# Mutating a minibinder against a Thoeris anti-defense 2-like protein

The target was a Thoeris anti-defense 2-like domain-containing protein, or possibly one domain of it, and the binder was a helical miniprotein of 78 residues.

Target sequence: MKFEQALKAMKNGEKVKLPSWGGYWYWDSDKETVMIQCRPQDSDNGELLDIRETQRVEYTLLNVASDEWEIADEKNCPVLGGIATFSFGEAIKYMKRGMKVKRKGWNGKSQYIQLATGISYKAASGEVVNCEHEAIGNMAVAFVGTSGVQMGWLASQADMLADDWVFVD

Starting binder: QKPIDEKKLAKAASPYSKKDVQFGKQLYEILGIERFGNHLTKFEAHPMEHMPEKERKDLIERLKSLREIYNIIKKLLQ

In silico complex, binder last:
Amino acid sequence: MKFEQALKAMKNGEKVKLPSWGGYWYWDSDKETVMIQCRPQDSDNGELLDIRETQRVEYTLLNVASDEWEIADEKNCPVLGGIATFSFGEAIKYMKRGMKVKRKGWNGKSQYIQLATGISYKAASGEVVNCEHEAIGNMAVAFVGTSGVQMGWLASQADMLADDWVFVD
Amino acid sequence: QKPIDEKKLAKAASPYSKKDVQFGKQLYEILGIERFGNHLTKFEAHPMEHMPEKERKDLIERLKSLREIYNIIKKLLQ
């Protein structure tokens, strides 16, 4: 839905989100503005922010311009569903939605995996293979670490069998 | 936020598309006039270089009109 419908829904007591979000927006009738329930954290539910006080102003305009708004509920919203930790199978599902995930013990915000699509690369010959060659194989799980990005992350058996996967902020 | 007279807004903003006027109105409703202006100033000074290209192009096009719509709304609130 367009934001006009999402804002009307919020004023009627609904919660709304964009598809990739772990959190949601809602209307605070006392403040007469949008409140942001941020992404889930381990023991915390993330920060609760007033949209007028956020420092990430560039995302506000982009988000309001979106036509992908949906009603947030327990099925589509990790914060509302009480999702604290999850299996690797669910981590893959969330990455396909555009979310960043990590093992609970990984170094804070510095280490995570995400799904990369539309990948371009330069061959050793110097040839550029552009992401315009879209195919099923033009996707990879990328590991973002403190020292850089590993395209084509190699999951260990321990990673695949783990149930301590969490969302990244 | 202080309600805007919809008929006065429609008259003053008649040169601009309904899509852009609605965008400006929604930003006013959630941010208020001061924060709406601050958001515009920040975007005008620092283009969103890391944004997905489709969303970025769409927003840049709208920025051409949003400053004027902001000025109209600000005047209507006086």

The site was mostly helical, with the target's hydrophobic Phe3, Leu7, Val34, Ile51, Val57, Leu61, Leu62 and Val64 lying among its charged Glu4, Lys11, Arg52 and Glu58. The binder covered it with helices 2, 3 and 4 and the loop joining the last two.

All structures and effects on binding here were computational judgments of a predicted complex, not measurements. Each trial was compared with the template, the best design up to that point.

## Trial 1: Q26D

Predicted affinity rose sharply with Q26D, in helix 2. The glutamine had rested against the target's Phe3 and Glu4, whereas the aspartate touched only Phe3. The shorter side chain may have let the helix settle better, since binder Glu29 and Leu31 gained packing on target Lys11 and Arg52, although binder Arg35 lost a salt bridge. This variant became the template.

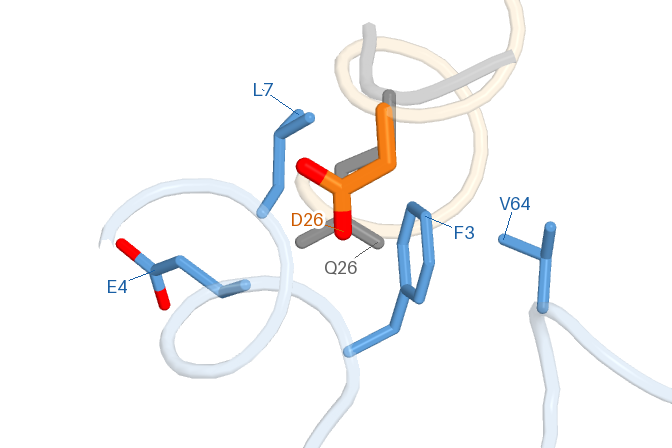
Q26D, with the old side chain in gray, the new in orange, and target Phe3, Glu4, Leu7 and Val64 in blue. Each close-up shows one of several predicted models, with close polar atoms joined by dashes; only those that persist from model to model count as bonds in the text.

## Trial 2: D26P and M51L

Combining D26P with the loop mutation M51L ranked far worse. The original residues had touched target Phe3 and Leu62, respectively, but the variant could not be placed reliably. Proline may have disrupted helix 2, though the two effects were not separated.

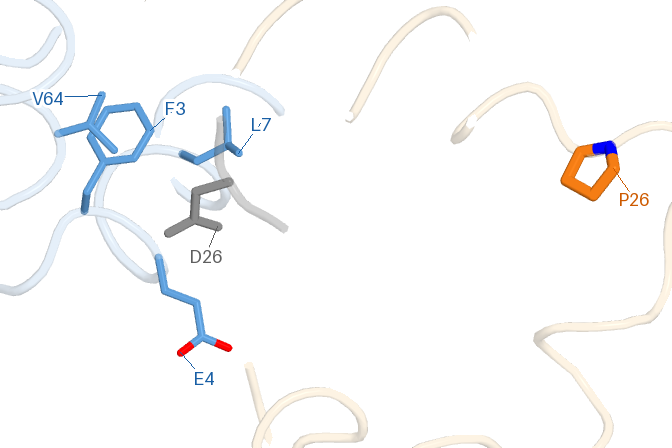
D26P laid onto the template's pose, near target Phe3, Glu4, Leu7 and Val64.

## Trial 3: E29L and F43K

The modelled interface deteriorated severely with E29L and F43K. In helix 2, Glu29 had lain against target Leu7 and formed a salt bridge with Lys11; in helix 3, Phe43 had covered target Glu58 and Leu61. Neither replacement held a contact, and the binder shifted. Losing either the charge pair or the aromatic packing could have been responsible.

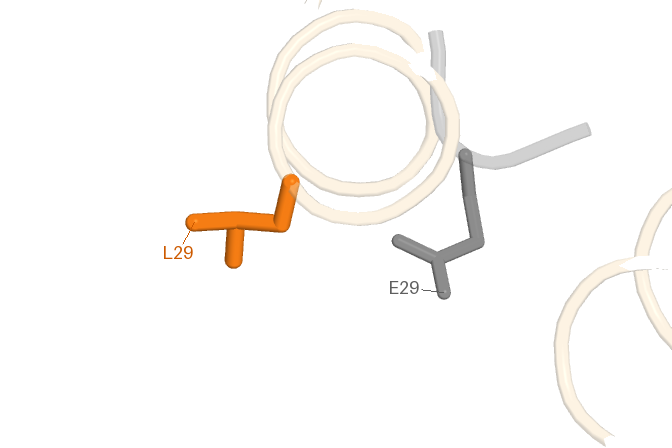
E29L, with the old binder laid onto the new pose and no target residue near enough to draw.

## Trial 4: I30V and K42F

Together, I30V and K42F were predicted to be damaging. Val30 kept the isoleucine's contacts with target Phe3, Leu7, Thr33 and Val34 and added Ile51. In helix 3, Phe42 retained target Val57 and also reached Glu58. These added contacts did not explain the decline.

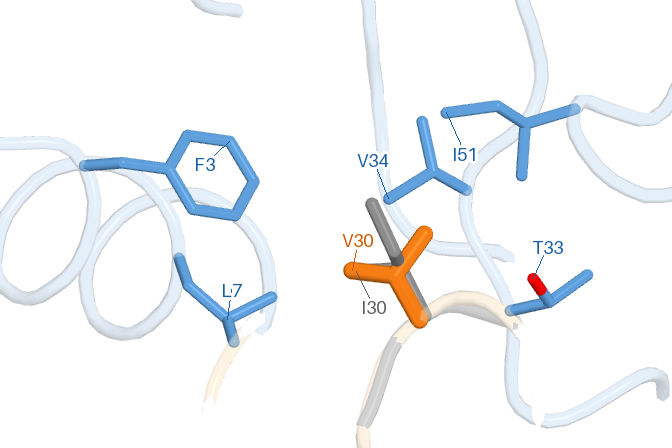
I30V among target Phe3, Leu7, Thr33, Val34 and Ile51.

## Trial 5: F23M

F23M, in helix 2, left predicted affinity about the same. Methionine preserved the ring's contacts with target Val64 and Ala65 and added Leu61, suggesting that a flexible hydrophobic chain served equally well. The template was unchanged.

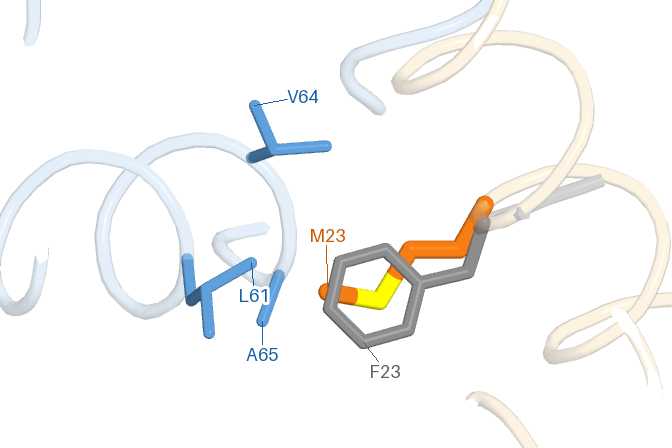
F23M beside target Leu61, Val64 and Ala65.

## Trial 6: M48A

M48A was predicted to be tolerated, with no clear change, and was not kept. The loop methionine had leaned on target Glu58, while alanine made no lasting contact, so that packing apparently contributed little.

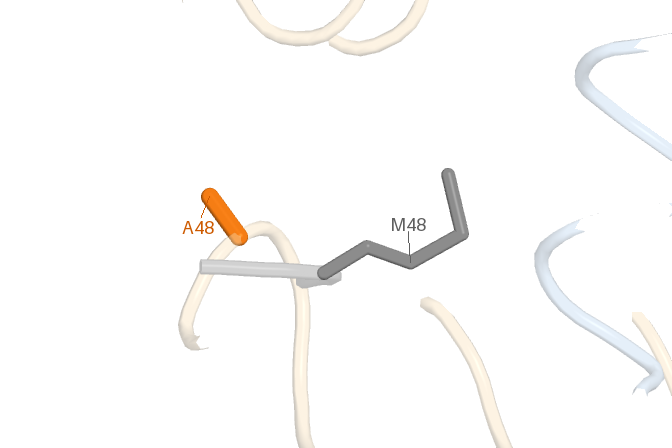
M48A, with no target residue close enough to show.

## Trial 7: D58K

With D58K, in helix 4, predicted affinity fell steeply. Binder Asp58 had no consistent target partner, yet the variant lacked a dependable pose. The contacts offered no explanation; the charge reversal may have disturbed the binder's own fold or electrostatics.

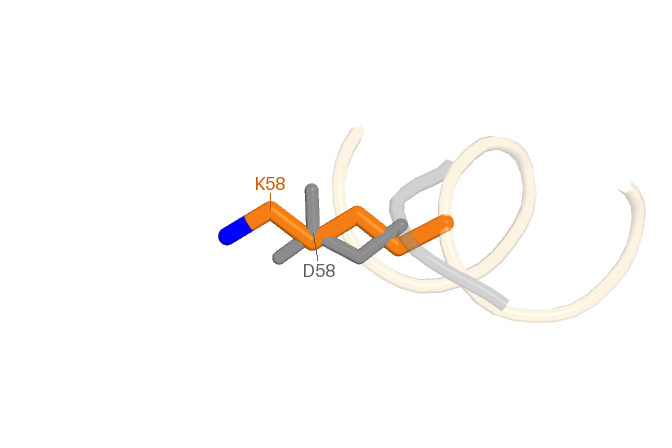
D58K laid onto the template's pose, with no target residue in drawing range.

## Trial 8: R35T and L63V

The modelled interface improved with R35T and L63V, and both were carried forward. In helix 3, Thr35 stayed against target Arg52 but gave up the arginine's hydrogen bond to its backbone. In helix 4, Val63 grazed target Leu61, where leucine had made no regular contact, and binder Phe23 also gained Leu61. Removing a positive charge beside Arg52 plausibly helped, but neither mutation was tested alone.

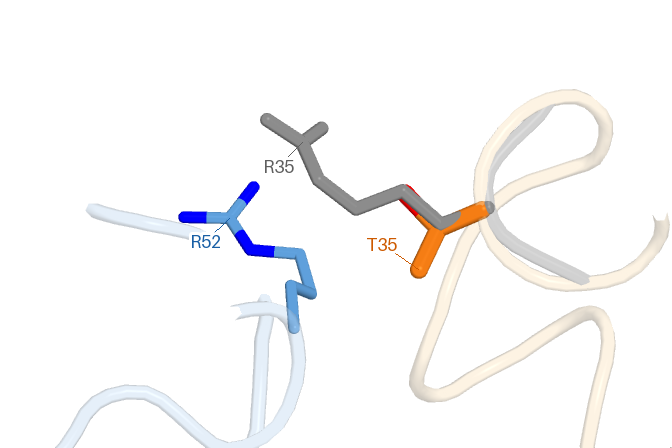
R35T next to target Arg52.

## Trial 9: I30H, H39F and E55M

The combination of I30H, H39F and E55M ranked far worse. In the template, Ile30 had nestled among target Phe3, Leu7 and Val34, His39 in helix 3 had met target Val57 and Thr60, and Glu55 in helix 4 had brushed target Leu62. The variant gave no trustworthy pose. A polar histidine in the hydrophobic patch was one possible cause.

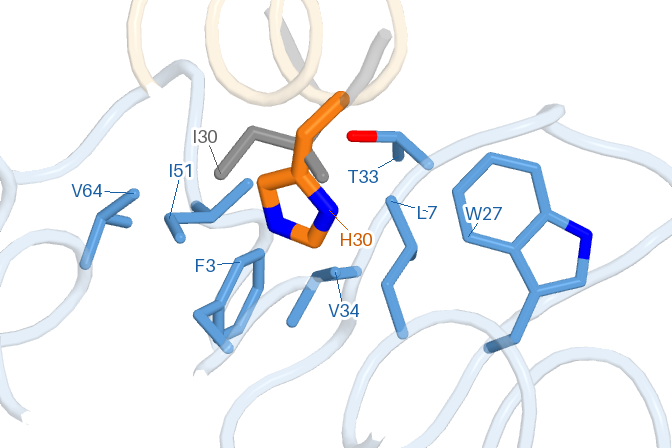
I30H laid onto the template's pose, with target residues including Phe3, Leu7, Val34 and Ile51.

## Trial 10: F23M, M48G and M51L

F23M, M48G and M51L were jointly predicted to be advantageous, and all entered the template. Met23 kept the phenylalanine's partners, and Gly48 nearly let go of target Glu58. Leu51 spread across target Glu58, Tyr59 and Leu62, where methionine had reached only Leu62.

Elsewhere, binder Lys19 gained a salt bridge to target Asp67 and a hydrogen bond to the Ala65 backbone. Binder His50 met target Arg56, while binder Gln1 lost its hydrogen bond to target Glu32. A better-seated loop may have contributed, although the gain belonged to the set.

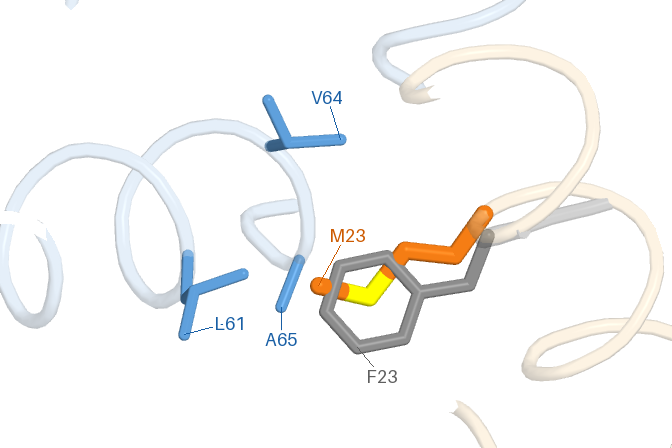
F23M against target Leu61, Val64 and Ala65.

## Trial 11: L59H

Predicted affinity fell with L59H, in helix 4. Histidine kept the leucine's contacts with target Leu61 and Leu62 but lost Glu58, and binder Met23, His50 and Leu51 lost or exchanged partners. A polar ring probably suited the two target leucines less well.

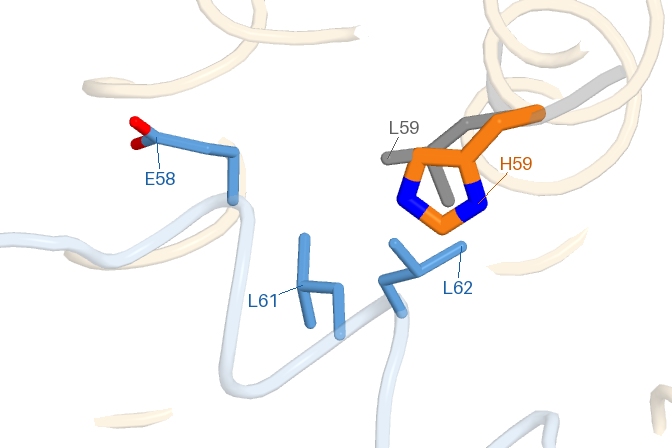
L59H facing target Glu58, Leu61 and Leu62.

## Trial 12: M23F and H39M

M23F with H39M ranked about level with the template and was not adopted. Phe23 made the same contacts as methionine, and Met39 added target Leu61 to the histidine's Val57 and Thr60. Binder Lys19 lost both its polar links, perhaps offsetting the extra packing.

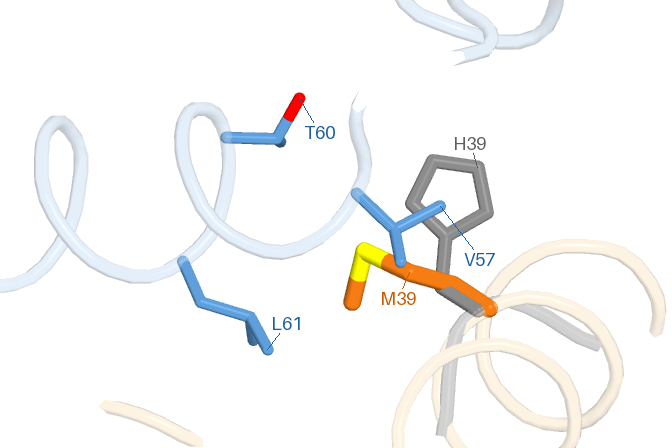
H39M alongside target Val57, Thr60 and Leu61.

## Trial 13: E29P, L31V and L51V

As a group, E29P, L31V and L51V were predicted to be highly damaging. Pro29 lost target Leu7 and the Lys11 salt bridge, merely skimming Trp27. Val31 lost target Ile51, Val51 lost target Tyr59 and Leu62, and the binder moved. Both a proline in helix 2 and the valines' shorter reach could have mattered.

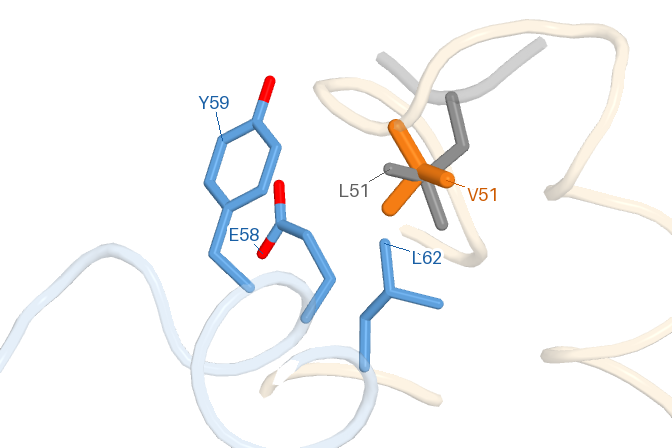
L51V near target Glu58, Tyr59 and Leu62.

## Trial 14: Q22N, I30Q and H50M

The modelled interface deteriorated greatly with Q22N, I30Q and H50M. Asn22, in helix 2, and Met50, in the loop, retained only faint contact with target Glu4 and Arg56, respectively. Gln30 traded target Leu7 for Ile51. Burying its amide among hydrophobic residues was probably costly, though that effect was not isolated.

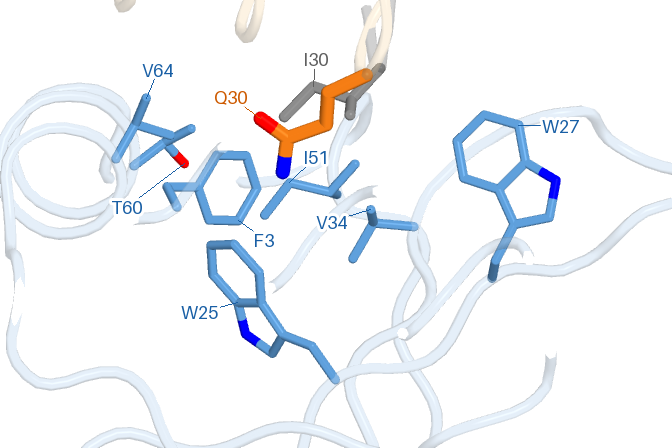
I30Q with surrounding target residues, including Phe3, Val34 and Ile51.

## Trial 15: M23F and D26N

Predicted affinity held roughly steady with M23F and D26N, so the template stayed. Phe23 matched the methionine's contacts, while Asn26 kept target Phe3 and added a hydrogen bond to Glu4. Binder Lys19 and Lys42 lost polar links. This hinted that short length mattered more than charge at position 26.

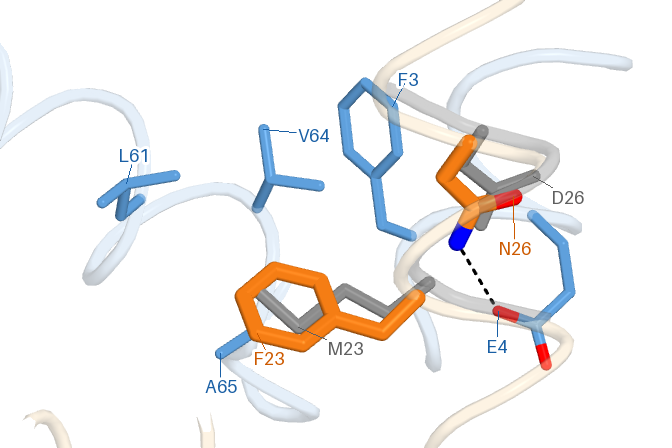
M23F and D26N with target Phe3, Glu4, Leu61, Val64 and Ala65.

## Trial 16: I30R and L31D

I30R with L31D, both in helix 2, ranked far worse. Arg30 kept the isoleucine's packing and reached target Ile51 and Thr60, hydrogen bonding to Thr60 instead of Thr33. Asp31 hardly met target Ile51 and lost the leucine's contact with Arg52. Placing charges against this largely hydrophobic surface likely outweighed the new contacts.

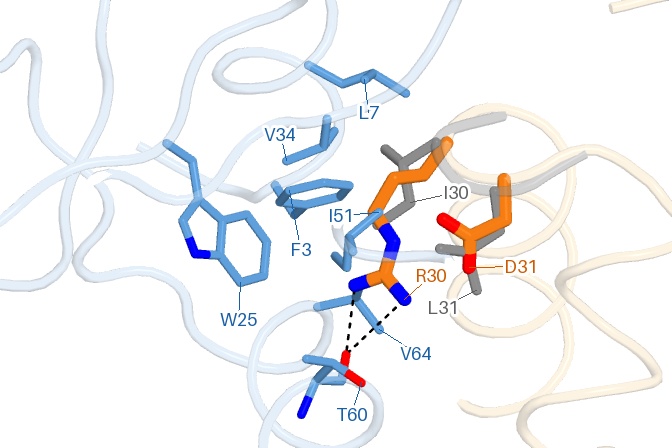
I30R and L31D amid target residues including Phe3, Leu7, Val34, Ile51 and Thr60.

## The best design and what the target wants

The best design came from trial 10 and ranked far better than the start, carrying F23M, Q26D, R35T, M48G, M51L and L63V.

Final binder: QKPIDEKKLAKAASPYSKKDVQMGKDLYEILGIETFGNHLTKFEAHPGEHLPEKERKDLIERVKSLREIYNIIKKLLQ

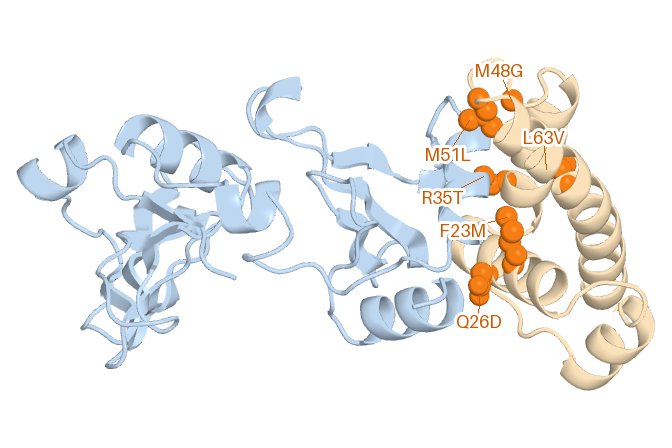
The final complex, with the target pale blue, the binder pale orange and side chains that differ from the start as orange spheres.

The predictions favored a hydrophobic center: binder Ile30 and Leu31 over target Phe3, Leu7, Val34 and Ile51, and binder Leu27, Phe43, Leu51 and Leu59 around target Leu61 and Leu62. Binder position 23 accepted methionine or phenylalanine, 39 accepted histidine or methionine, and 48 needed no large side chain.

At the rim, they favored a short aspartate or asparagine at binder position 26, and designs with Glu29 opposite target Lys11 and an uncharged Thr35 beside target Arg52, accompanied by binder Val63. Single mutations argued against lysine at binder position 58 and histidine at 59. Less directly, combined mutations argued against proline in helix 2 and polar or charged side chains at binder positions 30, 31 and 43.